# Fitting two helices to the strands of a WYL domain protein

How do you grip a surface that offers so few charges to pair with? Our site, on a WYL domain-containing protein from Thermomonosporaceae, is largely strands and loops, rich in methionine, valine, alanine and glycine. The binder, a 68-residue minibinder with two helices, has to cover that mostly nonpolar face with side chains of suitable shape.

Here is the target, possibly a single domain of the protein: MADARRHHLAALAYEIEARGLSWRLAGPGESVLHVANPATRRQVMVVAMPTGEGWFYLWAGGGMAEVTQPARAADQIARQLG

And here is the starting binder: YSRETKLKLIRIIKKGLKELQQELREIAAKLKKEGKESPELAQLYKNFDNIFDELIRWVTGIEKKLEQ

The two are predicted to dock like this:
Amino acid sequence: MADARRHHLAALAYEIEARGLSWRLAGPGESVLHVANPATRRQVMVVAMPTGEGWFYLWAGGGMAEVTQPARAADQIARQLG
Amino acid sequence: YSRETKLKLIRIIKKGLKELQQELREIAAKLKKEGKESPELAQLYKNFDNIFDELIRWVTGIEKKLEQ
């Protein structure tokens, strides 16, 4: 559970970094991904949550996205923080 | 996903967020009771508690929209 959550957040962090955004894993067990756009100073906190249908990324303002598509989630986050 | 399936998923996510927030609160309370909580650590747990509050509010909003 904690390893899977961290793995999913790390996959998103890779895509976030590719888009020029800053990121940091934080919280107990690295359970929260902090994402910031240094140019706009906007930021968001992302968690990964399990369901019976798989895992989802969740962040305020964006709804949710499937962890199988981390690049798509990173695109949505970049637009929100741009 | 259908509207019904989205509601099921969002409700599971909301429950999981509340459970995780409670777990963090219990960890923080234990550290404080054992005298292991620095001012910096107390602020860190407070910040995470606020993040979970924000996420739970956002998820609750999604749930209400799907119920309409």

Nothing here comes from the bench: both the structures and the changes in binding are a model's predictions. We take a ranked series of variants, each built on and compared with the best design so far, which I call the current lead.

## The two ends of the site

We begin with I27->Y, in the binder's first helix, where the isoleucine makes no consistent contact with the target. The predicted effect is large and positive, and this variant becomes the current lead. The tyrosine reaches target P28, although some contacts with target F56 and E66 fade at the other end. Aromatic rings sit well against proline, which plausibly accounts for the gain.

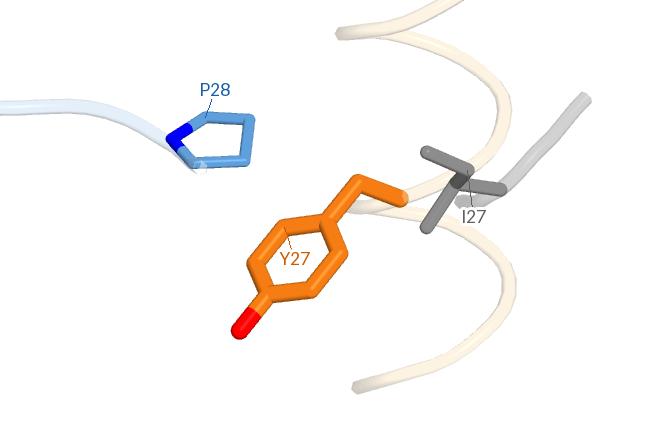
The I27->Y replacement beside target P28, with the old side chain in gray, the new one in orange and the target in blue. In every panel, a dashed line is a polar contact in that particular model; a bond that most other predictions lack is treated as absent in the text.

Now cross to the second helix for W58->V. The tryptophan lies over target G62, G63 and M64. Computed binding stays about level, so we keep the current lead. Valine holds none of those contacts steadily, which suggests that the large ring contributes less than its footprint implies.

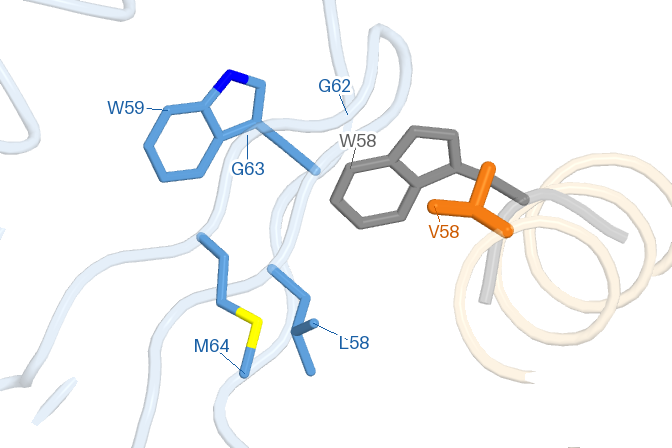
W58->V, shown with target L58, W59, G62, G63 and M64.

## Along the first helix

Consider L9->I, where the leucine touches target T51 and E53. This replacement is computed to be favorable, and we carry it forward. Isoleucine keeps both neighbors and adds target F56, which binder I13 now also meets, while binder Y1 reaches target E53. Branching closer to the backbone may suit the shape of this patch.

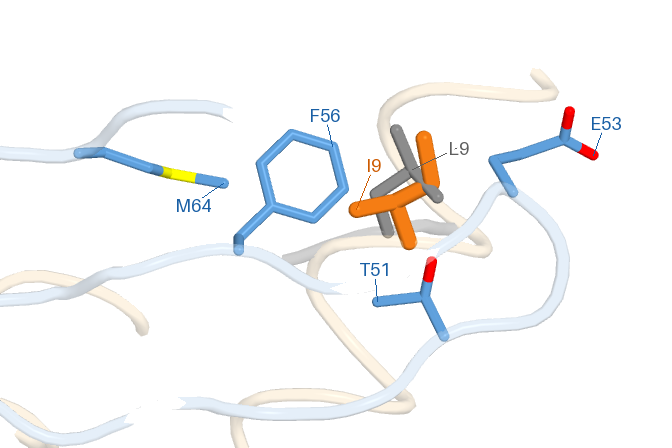
L9->I among target T51, E53, F56 and M64.

Further along the helix we have L20->A. The leucine only grazes target R5, S31 and M49. Computed binding goes down sharply, and leucine stays. Alanine has no lasting contact with the target. The loss of such light contacts hardly explains so large a drop, but leucine may fill nonpolar space or support the binder's own fold.

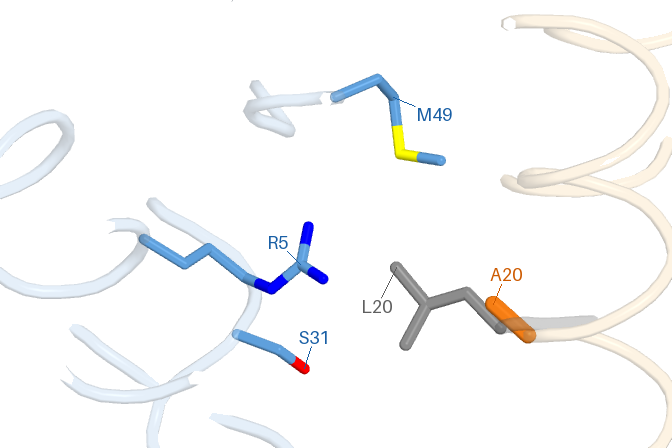
L20->A with target R5, S31 and M49.

What about I12->A, where the isoleucine rests against target T51? The predicted effect is positive, so alanine joins the current lead. It still touches T51, and the contacts offer no clear explanation. Perhaps a methyl group is all this spot needs, and alanine's preference for helices helps.

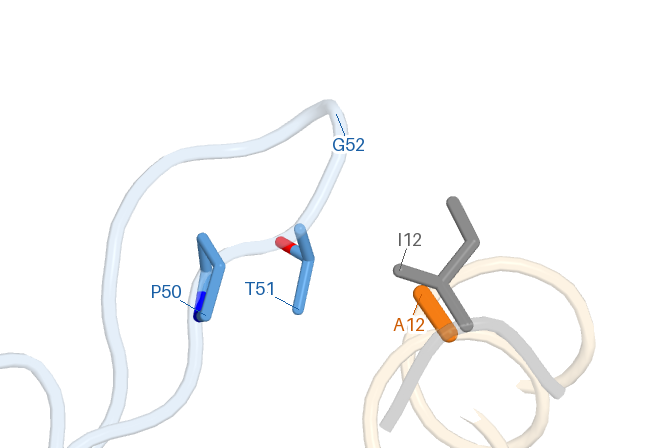
I12->A next to target P50, T51 and G52.

## The target's proline loop

With Y27->M we return to the tyrosine lying against target P28. The change is computed to be unfavorable, and the tyrosine is retained. Methionine also reaches P28, so reaching it is apparently not enough. A flat, rigid ring probably covers proline better than a flexible chain does.

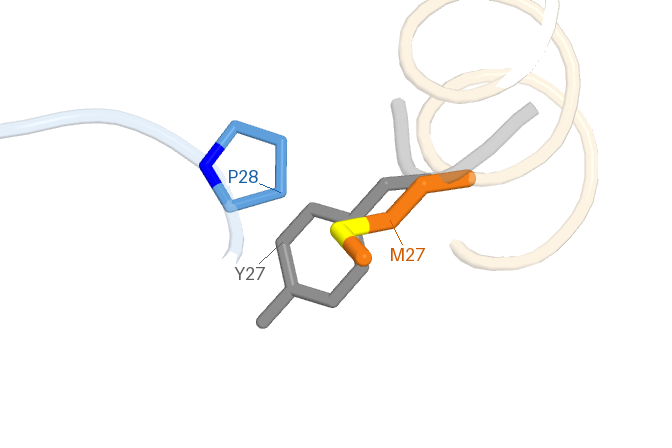
Y27->M beside target P28.

The second helix approaches the same loop, and Y45->F alters another tyrosine that touches target P28. Computed binding goes down, leaving the current lead in place. Phenylalanine makes no stable contact with the target. Since only a hydroxyl has been removed, a polar interaction with the loop's backbone may be what holds the ring there.

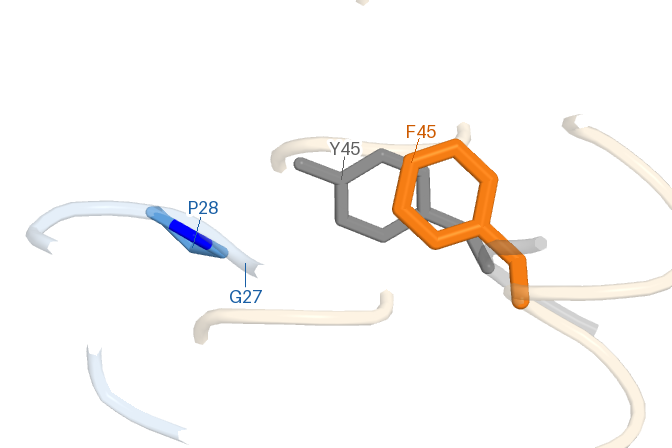
Y45->F near target G27 and P28.

## The patch around target F56 and M64

Next comes I9->S, at the isoleucine that meets target T51, E53 and F56. Here the predicted effect is negative, and we keep isoleucine. Serine retains only T51, and binder I13 loses F56 as well. A small polar side chain likely leaves that aromatic ring poorly covered.

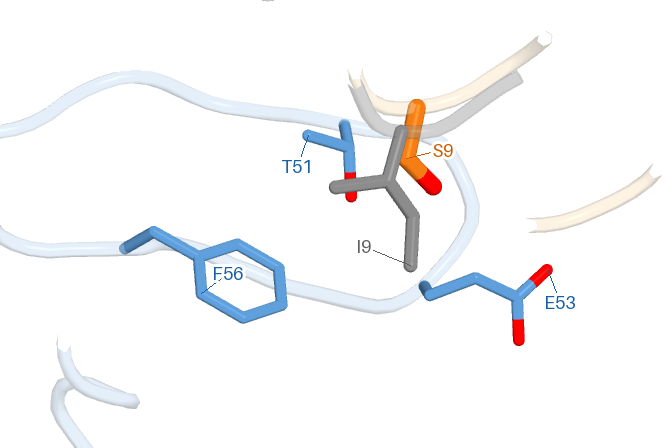
I9->S with target T51, E53 and F56.

One helical turn away is I13->L. This isoleucine spans target M49, T51, F56, L58 and M64. The replacement is computed to be roughly neutral and is not adopted. Leucine gives up F56 and M64, while binder L17 and L55 both pick up target L58. Those losses and gains may simply cancel.

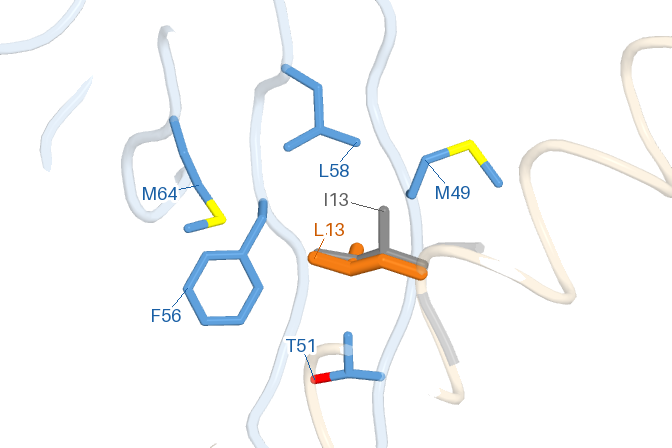
I13->L surrounded by target M49, T51, F56, L58 and M64.

Now take W58->F, with the tryptophan currently touching target L58, G62, G63 and M64. Predicted binding hardly moves, and the current lead stands. Phenylalanine keeps the glycines, while binder I10 gains target M64 and binder L55 gains target V47 and L58. As with valine, the size of this side chain seems to matter little.

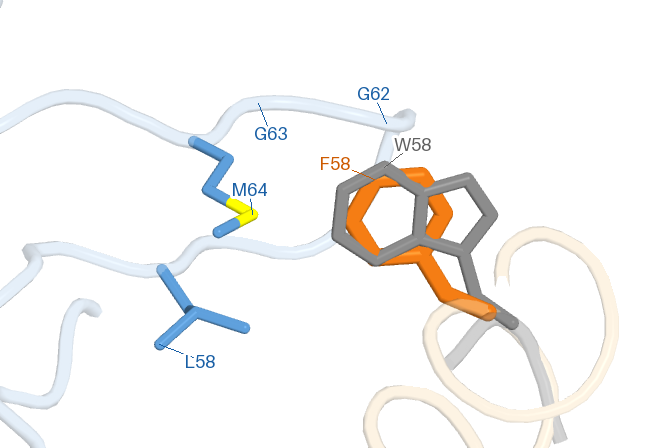
W58->F over target L58, G62, G63 and M64.

## The strand through target M49 and its neighbors

In L17->F, we replace a leucine that contacts target M49. The change is computed to be strongly unfavorable, so it is left behind. Notice that phenylalanine touches more of the target, reaching V47 and L58 as well as M49. However, binder I13 loses target F56, and binder W58 loses target M64. The ring may act as a wedge that lifts other side chains off the surface.

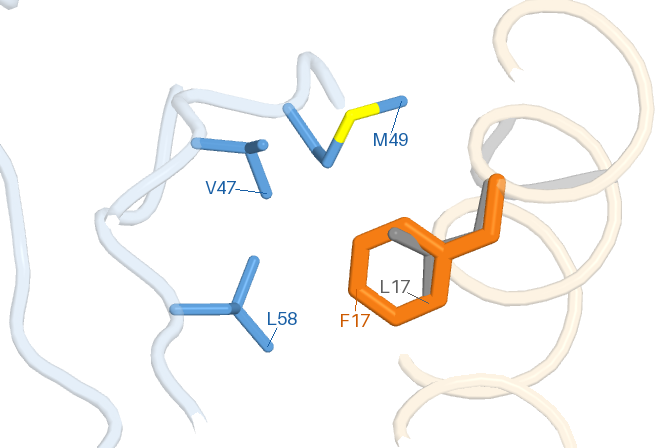
L17->F facing target V47, M49 and L58.

The variant I9->L restores the starting residue in a binder that now has A12. The isoleucine sits against target T51, E53 and F56. Computed binding goes down, and isoleucine remains. This time leucine touches the same residues, so reaching F56 cannot be the whole story. Both directions of the swap favor isoleucine, presumably through finer details of fit.

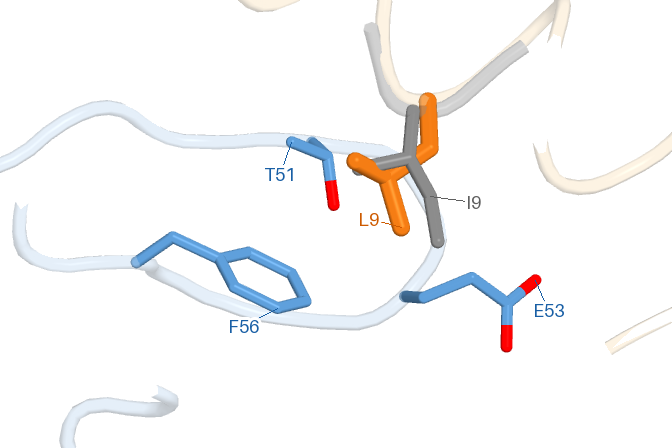
I9->L alongside target T51, E53 and F56.

Then we have L20->E, where the leucine in the current lead touches target S31. The predicted effect is strongly negative, and we stay with leucine. Glutamate forms a salt bridge with target R5 and contacts target M49. Other contacts shift both ways, and the losses include binder Y27 with target P28 and binder F48 with target M45. The salt bridge probably cannot repay the cost of placing a charge among nonpolar groups. Together with alanine, this argues for hydrophobic bulk here.

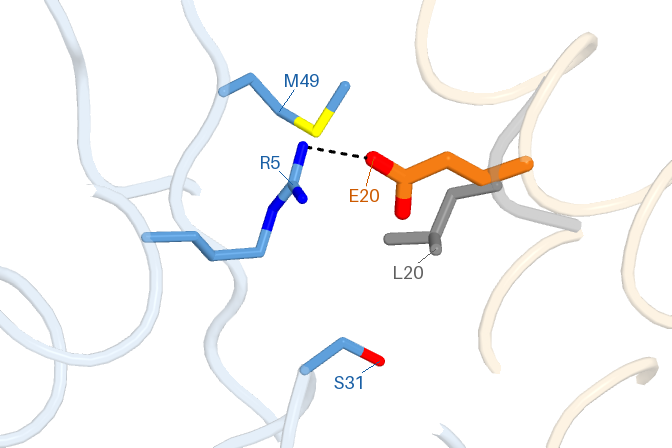
L20->E with target R5, S31 and M49.

## Along the second helix

Our next replacement is W58->S, again at the tryptophan covering target L58, G62, G63 and M64. Computed binding is essentially unchanged, so tryptophan stays. Serine merely brushes G62, and binder F48 loses target M45. With aliphatic, aromatic and polar replacements all tolerated, this position appears to add little net binding in the model.

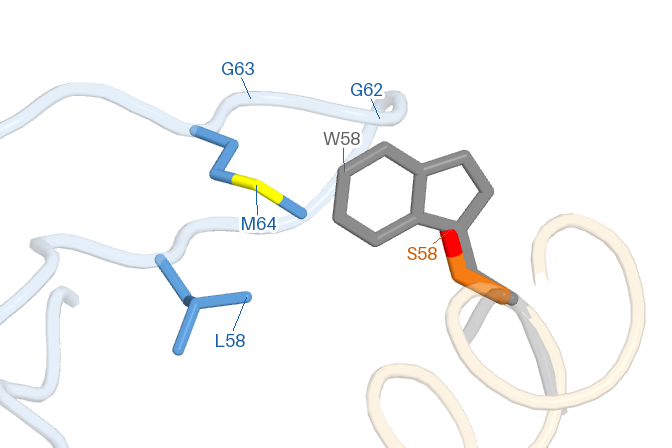
W58->S near target L58, G62, G63 and M64.

Two turns back lies I51->S, at an isoleucine that leans on target M45. Computed binding goes up substantially, and this variant takes over as the current lead. Serine still touches M45, and the new contacts appear on the other helix: binder L20 meets target V47, binder L24 meets target V32, and binder Y27 meets target G27. Binder Y45 lets go of target P28. My inference is that a smaller side chain allows the helix pair to settle more closely onto the strands.

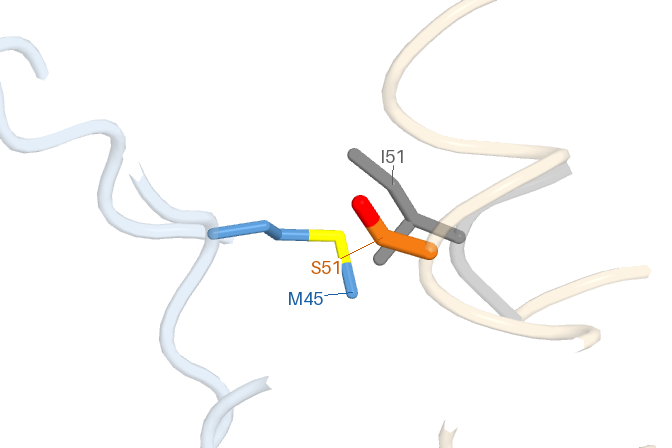
I51->S beside target M45.

## The rim at target E53

Near the binder's amino terminus we have T5->K, where threonine touches target E53. The predicted effect is about neutral, and threonine is kept. Lysine adds a salt bridge to E53, and binder L44 picks up target R24. An ion pair at the rim competes with water, which may be why it brings no clear benefit.

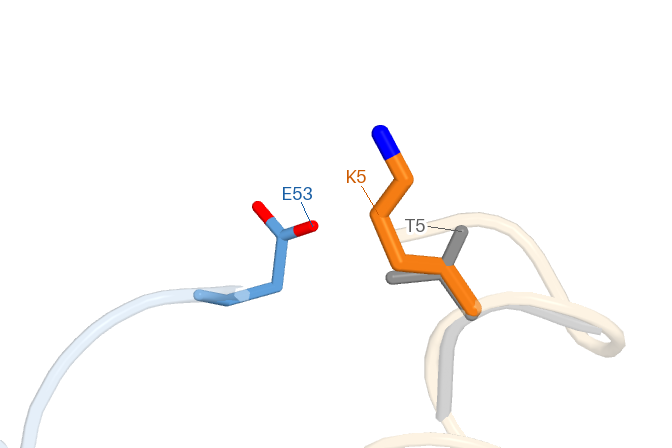
T5->K next to target E53.

## The whole interface

The best design overall carries L9->I + I12->A + I27->Y + I51->S. Its predicted binding is far better than that of the start, and its interface is modelled with confidence.

Its sequence is: YSRETKLKIIRAIKKGLKELQQELREYAAKLKKEGKESPELAQLYKNFDNSFDELIRWVTGIEKKLEQ

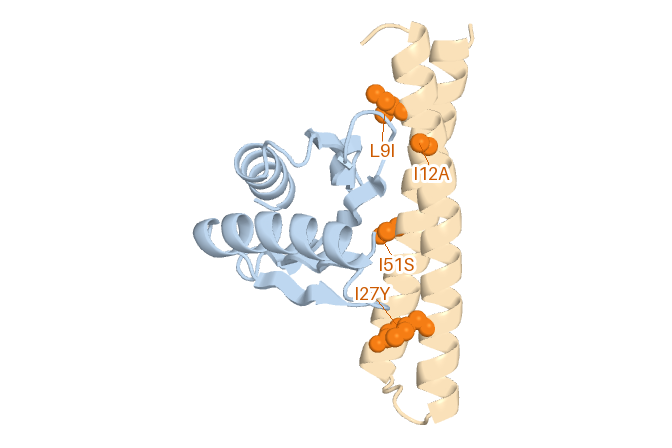
The final complex, with the target in pale blue, the binder in pale orange and the side chains that differ from the start as orange spheres.

So what does this target want? The predictions favor a hydrophobic stripe along the binder's first helix. That means isoleucine at 9 against target T51 and F56, isoleucine or leucine at 13, and leucines at 17 and 20 over target M49. At the target's G27 and P28 loop, they favor tyrosines at binder positions 27 and 45. The first covers the proline, and in the final model the second hydrogen-bonds to the backbone of G27.

Binder F48, F52 and L55 also cover the strands, though no variant tests them. Small residues are favored beside this core, with alanine at binder position 12 and serine at 51, while position 58 accepts every side chain tried.

The predictions argue against a bulky ring at binder position 17, a tiny or negatively charged residue at 20, serine or leucine at 9, and losing the ring at 27 or the hydroxyl at 45. Neither new salt bridge improves computed binding. On this surface, the model favors nonpolar side chains sized so that both helices can sit close to the target.